The binder covers a patch of β-strands on the target, a SWIM-type domain-containing protein from Pyrodictiaceae. The patch has a largely nonpolar middle, with charged side chains among and around it. The binder is a 119-residue nanobody (VHH) that reaches this surface with all three CDR loops. Every complex described here is a model, and the binding outcomes drawn from those models are predictions, not measurements.

Target sequence: MSVVEQLVKTAKRSTISAIRILNQDRILYMKLVSTNIVSAMVRGDSGSTYKVIVDIRRGCYYCTCPANIRGRLCKHVIAVIIALERRYGVVVRPKPPSSLASSE

Starting nanobody sequence: QVQLVESGGGLVQAGGSLRLSCGASGTIDIIYEMGWYRQASGKQRELVASIDIFGRTDYADSVKGRFTISRDNAKNTVYLQMNSLKPEDTAVYYCKATIIDDDGLRDYWGQGTQVTVSS

Computed backbone of the complex, before any changes:
């Protein structure tokens, strides 16, 4: 099962929004900053930009947007995860939001 | 340019507590990780505790259960709560920050703060 198919089952609305982000070319950059850490910048719906950090090995994620600060897997992170698979064949399995909240 | 400023060191009796603070300032994009290292006289610098942007922590075995690292994202500040201090905790404590910039990860170090634990 692809990452997109899995995300549609667990986070449908956010995955649809992430596909829109991709279709509108709103990932401004995406680069590997260390062996397993990706840094990206994503333009939000209002024109604000958000920084996305992903550990591609562990499936940990961070975004400067309000939704991620509350511990949610936001559309900006999902867009980066989908882009990593589509553009580079890199599969990231994001940890569930409750797992990140409990691991403080 | 990033600058780290440590505070909270000093002299304390064995069994006592101290709270170290380290504030980061300057041109900062994203702080990926912050932590504390210490160096006792005549010894190598060692990791004491670290906390990353995902909230994952790491502790030296010698301080586990006694020291707690925490982070205030709004202030770009990391804290080390040091309880049940022992004379062997005597060292210079250095703050380290790993920052993501346009070219990758970069490490920065503070000047250090002395912690002395007397019997």
């Amino acid at each position: 099962m692809s990452v997109v198919e899995q995300l549609v089952k667990t986070a449908k609305r956010s995955t649809i929004s992430a596909i829109r982000i991709l279709n509108q070319d709103r990932i401004l950059y995406m680069k590997l900053v260390s062996t397993n850490i990706v840094s990206a910048m994503v333009r939000g719906d209002s024109g604000s930009t958000y920084k996305v950090i992903v550990d591609i090995r562990r499936g940990c994620y961070y975004c400067t947007c309000p939704a991620n600060i509350r511990g949610r897997l936001c559309k900006h992170v999902i867009a980066v995860i989908i882009a990593l698979e589509r553009r580079y064949g890199v599969v990231v399995r994001p940890k569930p939001p409750s797992s990140l909240a409990s691991s403080e | 340019q990033v600058q780290l400023v440590e505070s909270g060191g000093g002299l304390v009796q064995a069994g006592g507590s101290l709270r170290l603070s380290c504030g980061a300032s300057g041109t900062i994009d994203i702080i990926y990780e912050m932590g504390w290292y210490r160096q006792a006289s005549g010894k190598q610098r060692e990791l004491v505790a670290s906390i990353d942007i995902f909230g994952r922590t790491d502790y030296a075995d010698s301080v586990k259960g006694r020291f707690t690292i925490s982070r205030d994202n709004a202030k770009n500040t990391v804290y080390l709560q040091m309880n049940s201090l022992k004379p062997e905790d005597t060292a210079v404590y250095y703050c380290k920050a790993t920052i993501i910039d346009d070219d990758g990860l970069r490490d920065y170090w503070g000047q250090g703060t002395q912690v002395t634990v007397s019997s």

Residues are numbered sequentially along each chain, without an antibody numbering scheme. Substitutions always refer to the binder, and target residues are identified as such. Each variant is built on, and compared with, the best design so far, called the template.

At the start, D29, I30 and Y32 of CDR1 meet target K51 and I37. In CDR2, I53, F54 and R56 cover target I53, D55, R58 and C60 through Y62. In CDR3, I100, D102 and L105 lie along target K31, V33 and S34, with I100 also reaching target I53.

## Variant 1: Y32P+D102E

Y32P+D102E is predicted to diminish binding, and the starting design remains the template. Y32 rests against target I37 and D102 hydrogen-bonds to the backbone of target K31, whereas the variant has no reliable modeled pose. Proline removes an aromatic ring and constrains CDR1, while glutamate moves the carboxylate one carbon farther out. Either could be responsible.

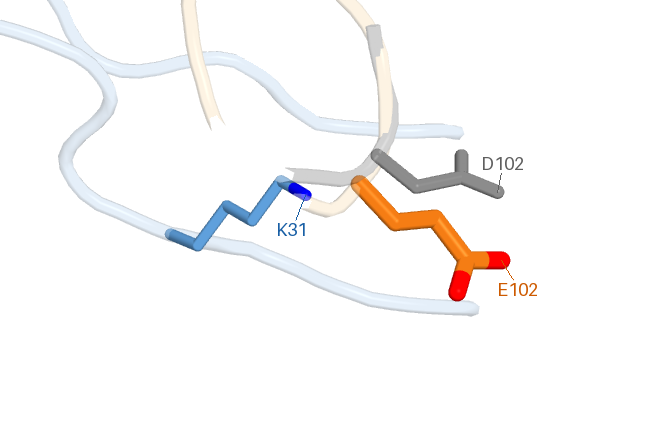
Close-up of D102E near target K31, with the old side chain in gray, the new one in orange and target residues in blue. These views use one predicted model apiece and draw its polar contacts as dashes; the discussion ignores those that don't recur across predictions.

## Variant 2: D52N

With D52N, predicted binding is stronger, and this variant becomes the template. Position 52 lies in CDR2, just ahead of the interface residues I53 and F54, but neither aspartate nor asparagine makes a consistent contact with the target. The substitution removes a negative charge while preserving size; the contacts do not explain the gain.

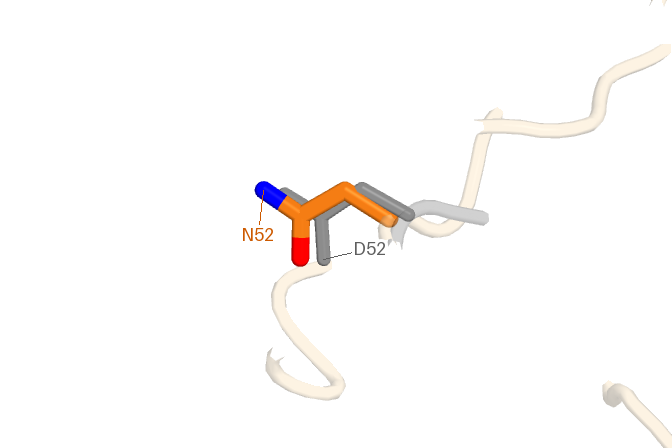
Close-up of D52N, with no target residue near enough to be drawn.

## Variant 3: I53R+D103W

The I53R+D103W variant ranks far worse and is discarded. In the template, binder I53 packs against target Y62, and D103 only grazes target K31. The variant cannot be placed on the target with confidence. A long, charged arginine may suit the nonpolar contact poorly, or tryptophan may be too bulky for CDR3, but the two effects cannot be separated.

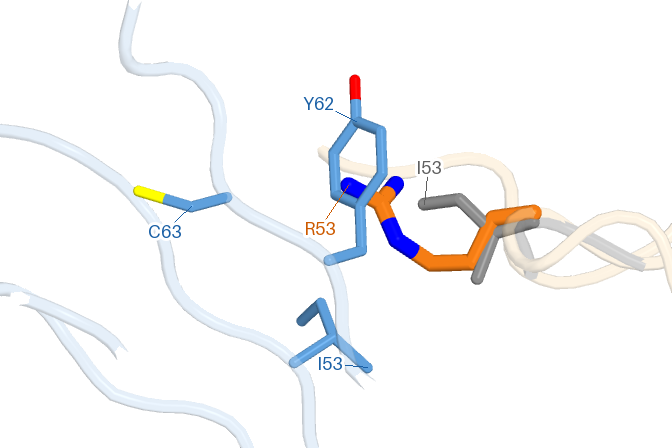
I53R, laid onto the earlier design's pose, with target I53, Y62 and C63.

## Variant 4: D29N

D29N leaves predicted binding essentially unchanged, so the template stays. The CDR1 aspartate forms a salt bridge with target K51, which the neutral asparagine only brushes. The bridge evidently adds little in this template, perhaps because an exposed ion pair gains little over keeping both charges in water.

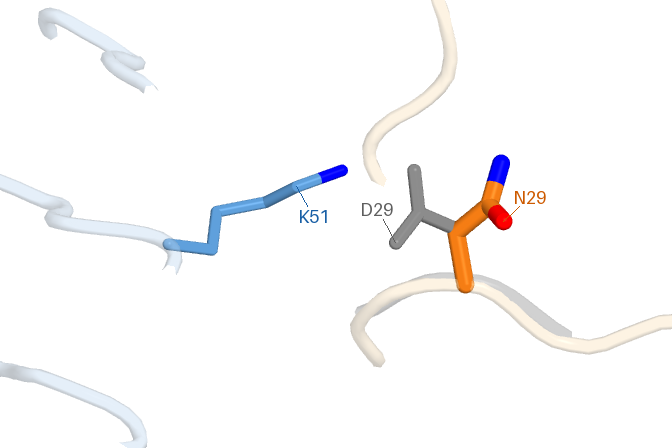
Close-up of D29N beside target K51.

## Variant 5: F54V

F54V is a much poorer predicted binder and is not retained. F54 has the broadest set of contacts in the starting interface, lying against target I53, D55, C60, Y61 and Y62. With valine, no dependable pose emerges. The small, branched side chain probably cannot cover the surface that the phenyl ring spans.

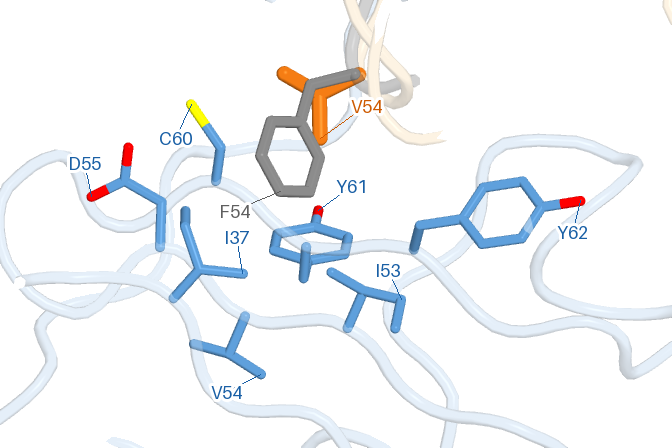
F54V, laid onto the earlier design's pose, with target I37, I53, D55, C60, Y61 and Y62.

## Variant 6: D29S

D29S ranks about level with the template and does not replace it. Like asparagine, serine gives up the salt bridge and keeps only marginal contact with target K51. Two neutral, polar replacements now agree that the negative charge at position 29 is dispensable in this background.

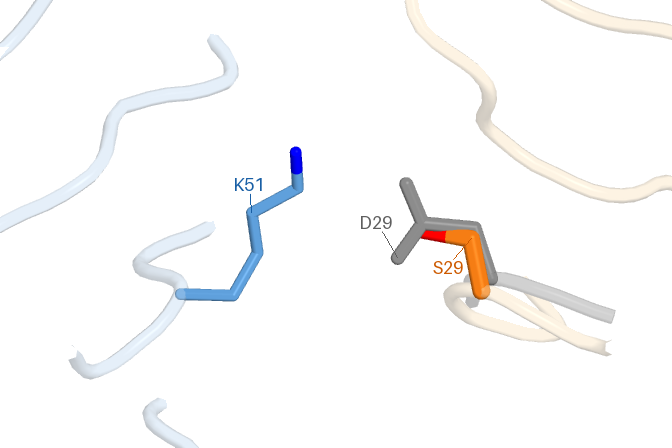
Close-up of D29S beside target K51.

## Variant 7: I53L

Predicted binding holds steady with I53L, and isoleucine is kept. Leucine preserves the packing against target Y62 and also reaches target I53, while the neighboring F54 loses its own contact with that residue. The two isomers have the same volume, and the swap seems to redistribute nonpolar contact within CDR2 without a net gain.

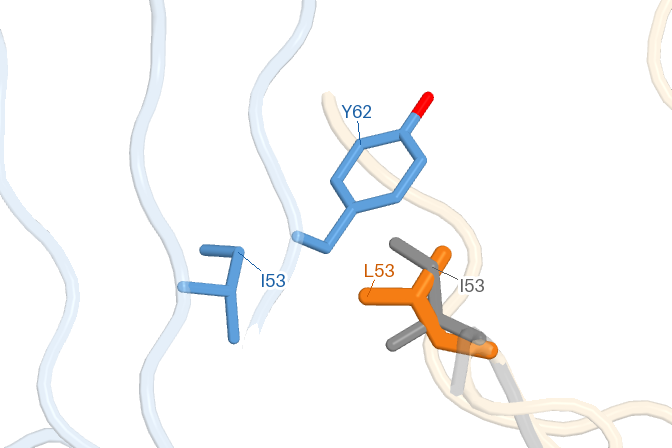
Close-up of I53L with target I53 and Y62.

## Variant 8: Y32V

Y32V is predicted to diminish binding sharply, and the template is unchanged. Tyrosine lies against target I37, but the valine variant yields no trustworthy pose. Nonpolar character alone thus appears insufficient here. The reach or flat face of the ring may be needed, either to meet the target or to support the binder's loops.

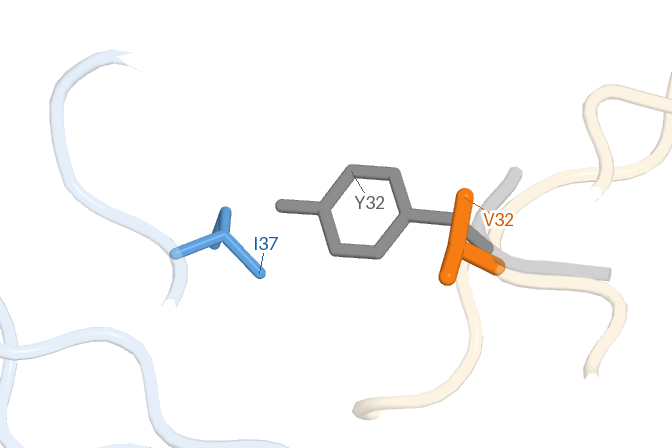
Close-up of Y32V near target I37.

## Variant 9: F54I

With F54I, predicted binding is far weaker, so phenylalanine stays. The packing across target I53, D55 and C60 through Y62 gives way to an uncertain pose. Isoleucine is larger than valine and strongly hydrophobic, yet it fares similarly, which suggests that this site depends on side-chain shape as well as hydrophobicity.

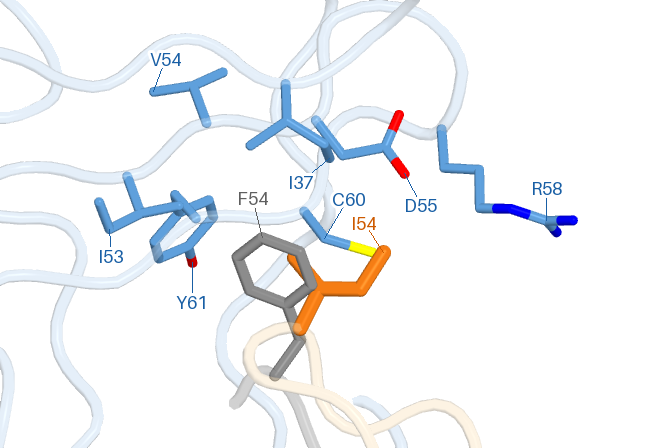
F54I, laid onto the earlier design's pose, with target I37, I53, D55, C60 and Y61.

## Variant 10: F54K

F54K ranks far below the template and is dropped. Lysine could in principle pair with target D55, one of the residues that F54 covers, but the models settle on no convincing arrangement. A flexible, charged chain is probably a poor substitute for a rigid ring among target I53, C60, Y61 and Y62.

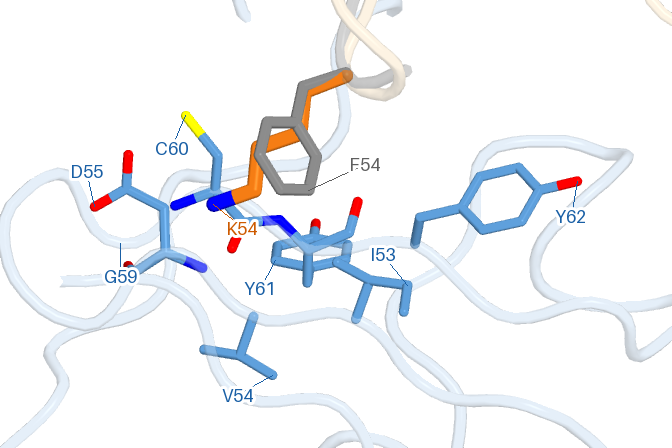
F54K, laid onto the earlier design's pose, with target I53, D55, C60, Y61 and Y62.

## Variant 11: F54L+R56L

F54L+R56L gives a much poorer predicted binder, and neither substitution is kept. In the current template, R56 packs against target R58 while holding its positive charge near both target R58 and K95. Leucine would remove that repulsion, but the variant has no well-defined pose. Loss of the F54 ring is the likely cause, given the single substitutions there, although R56L may contribute.

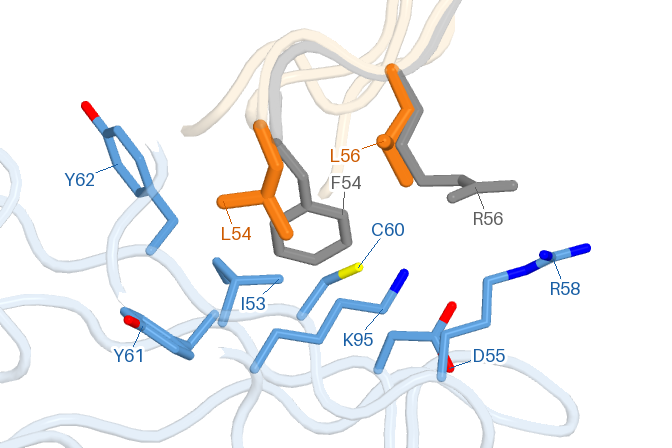
F54L+R56L, laid onto the earlier design's pose, with target I53, D55, R58, Y61, Y62 and K95.

## Variant 12: Y32R

Y32R weakens predicted binding greatly and is set aside. The tyrosine contact with target I37 again gives way to an unreliable pose. Arginine has the length that valine lacks, but it offers a charge to a nonpolar partner. Together with the proline and valine variants, this points to a preference for the aromatic ring.

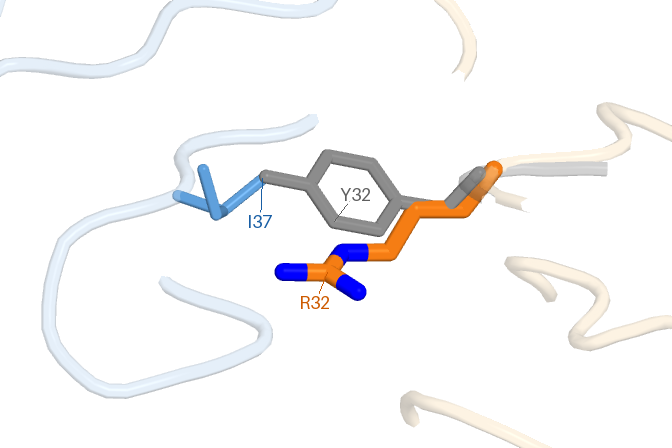
Close-up of Y32R near target I37.

## Variant 13: G104K

G104K is predicted to boost binding and joins D52N in the template. Glycine and lysine at this CDR3 position both make only slight contact with target V33. Elsewhere, binder R56 gains a contact with target E104, the last residue of that chain. Replacing glycine may stiffen CDR3, but the local contacts offer no clear explanation.

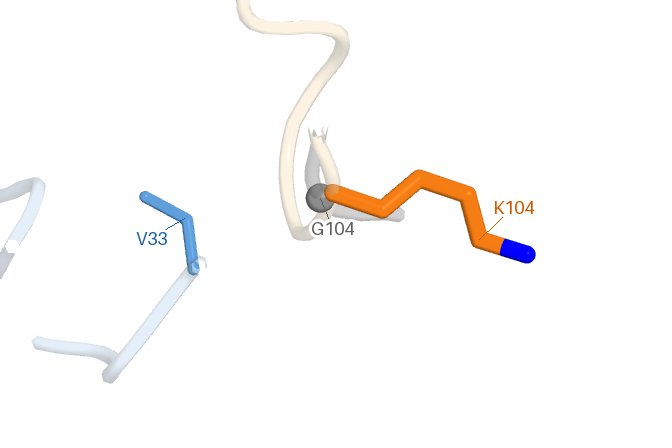
Close-up of G104K near target V33.

## Variant 14: R56E+D103F

The R56E+D103F variant is a better predicted binder and becomes the template. R56 has a salt bridge with target E104 but sits close to the like charges of target R58 and K95. E56 gives up that bridge and pairs with both basic residues, turning repulsion into attraction.

In CDR3, D103 now packs against target K31, and F103 extends this contact to target Y29. A phenyl ring suits both a tyrosine and the aliphatic stem of a lysine. Both substitutions are plausible contributors, and neither is tested alone.

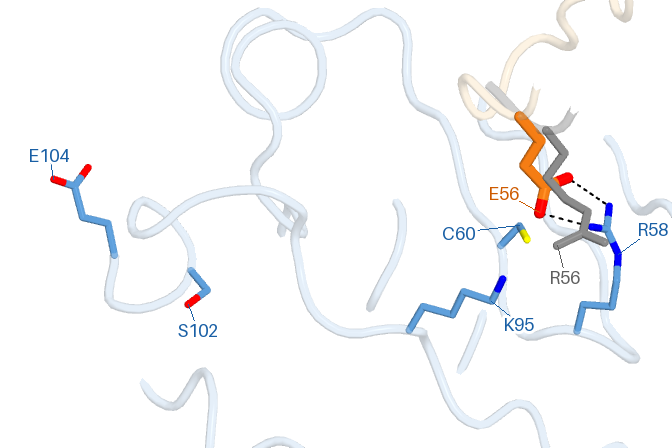
Close-up of R56E with target R58, K95 and E104.

## Variant 15: I53P

I53P ranks much worse, so the template stands. Proline keeps the contact with target Y62 and adds one with target I53, while binder I30 also reaches target Y62. These contacts do not account for the decline. Proline restricts the backbone and lacks an amide hydrogen, so it may strain CDR2 immediately before F54.

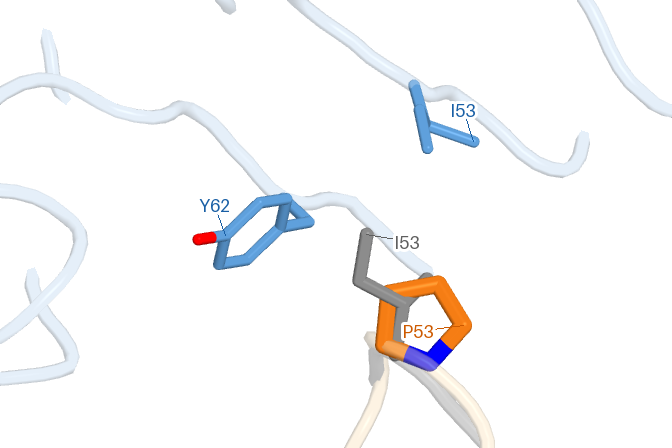
Close-up of I53P with target I53 and Y62.

## Variant 16: I53F+L105G

Predicted binding is much weaker with I53F+L105G, and the pair is not carried forward. Binder I53 and L105 rest against target Y62 and S34, respectively, while the variant's pose is uncertain. A second ring beside F54 could crowd CDR2, and glycine both removes a packing side chain and loosens CDR3. The loss cannot be assigned to either one.

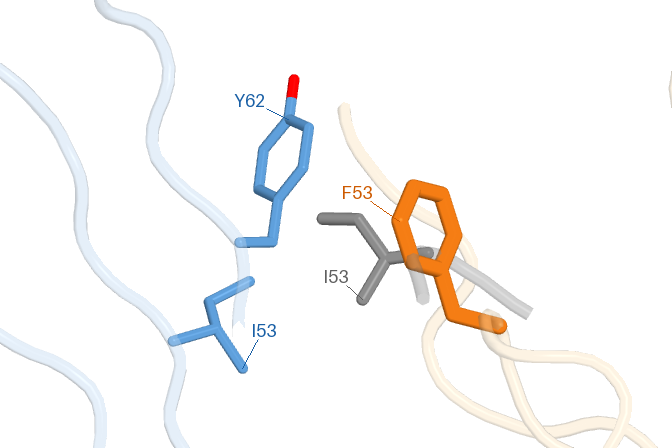
Close-up of I53F with target I53 and Y62.

## Variant 17: I30F+I53V

I30F+I53V ranks better and is adopted as the template. I30 packs against target K51, whereas the larger F30 also reaches target I53 and Y62. V53 retains the contact with target Y62 using one carbon fewer. In CDR3, I100 loses contact with target I53, and L105 gains a backbone-to-backbone hydrogen bond with target V33. One side chain grows as another shrinks over the same patch, so the two may complement each other.

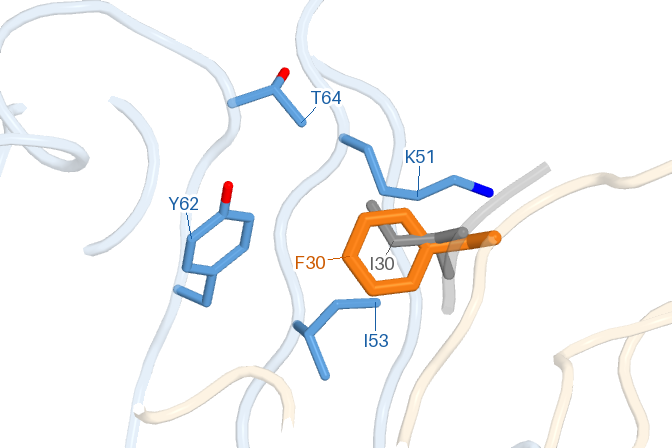
Close-up of I30F with target K51, I53 and Y62.

## Variant 18: V53I

The reversion V53I is predicted to diminish binding greatly, and valine is kept. Both residues pack against target Y62, but with isoleucine the backbone hydrogen bond between L105 and target V33 disappears. Valine therefore matters once F30 is present. Since isoleucine is tolerated alongside I30, its extra carbon probably crowds the region now shared with F30 and shifts the binder slightly.

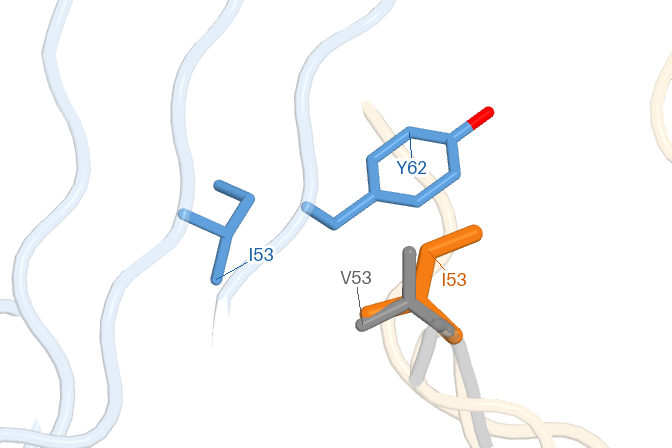
Close-up of V53I with target I53 and Y62.

## Variant 19: I100S

With I100S, predicted binding is stronger, and the substitution is retained. Isoleucine packs against target V33, which serine hardly reaches. F30 now contacts target V33 and S39 in place of target K51 and Y62, D29 gains a hydrogen bond to target S39, and Y32 loses a contact with target I53. The smaller side chain in CDR3 appears to make room for CDR1 to settle differently, with F30 taking over the packing on target V33.

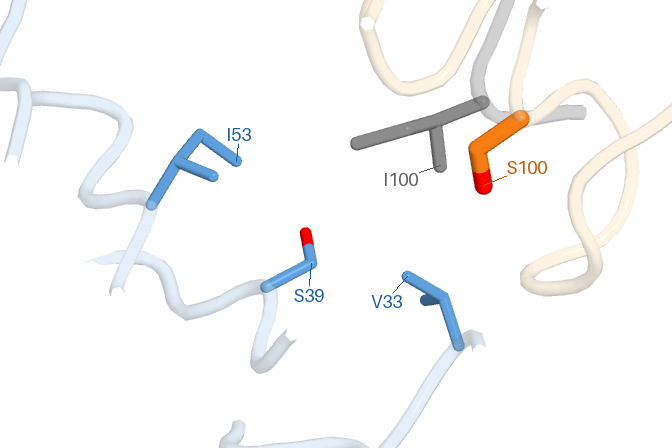
Close-up of I100S with target V33, S39 and I53.

## Final design and target preferences

Variant 19 is the best design overall. It carries I30F+D52N+I53V+R56E+I100S+D103F+G104K, ranks far better than the starting nanobody and has a confidently modeled interface.

Final nanobody sequence: QVQLVESGGGLVQAGGSLRLSCGASGTIDFIYEMGWYRQASGKQRELVASINVFGETDYADSVKGRFTISRDNAKNTVYLQMNSLKPEDTAVYYCKATISDDFKLRDYWGQGTQVTVSS

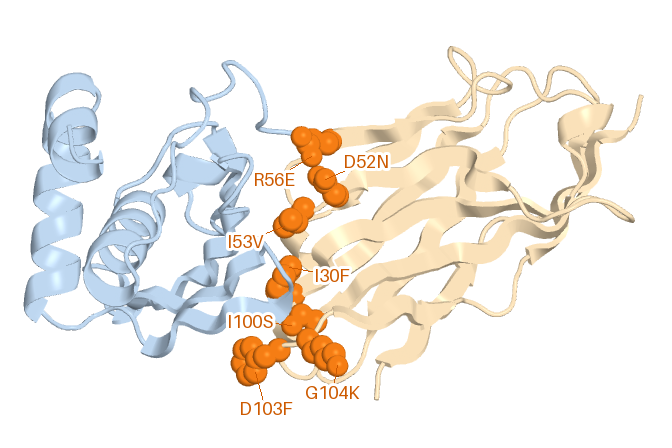
The final complex, with the target in pale blue, the binder in pale orange and side chains that differ from the start as orange spheres.

The predictions favor an aromatic core laid over the target's strands. F54 covers target I37, I53, D55 and C60 through Y62, and Y32 rests on target I37; every replacement tried at either position ranks worse. F30 adds a ring over target V33, S39 and I53, and it is best accompanied by a small nonpolar valine at position 53 and a small serine at position 100.

Around this core, the models favor an acidic residue at position 56, facing target R58 and K95, together with phenylalanine at position 103 against target Y29, K31 and V33. L105 packs against target V33 and S34 and hydrogen-bonds to the strand through its backbone. D29 pairs with target K51 and hydrogen-bonds to target Y29 and S39, although neutral polar residues serve equally well in an earlier template. N52 and K104 are favored for reasons the contacts leave open.

The predictions argue against aliphatic or basic replacements for the rings at positions 32 and 54, against proline at position 53, and against even one extra carbon on V53 once F30 is in place. They favor side chains sized to fit together over added bulk at every position.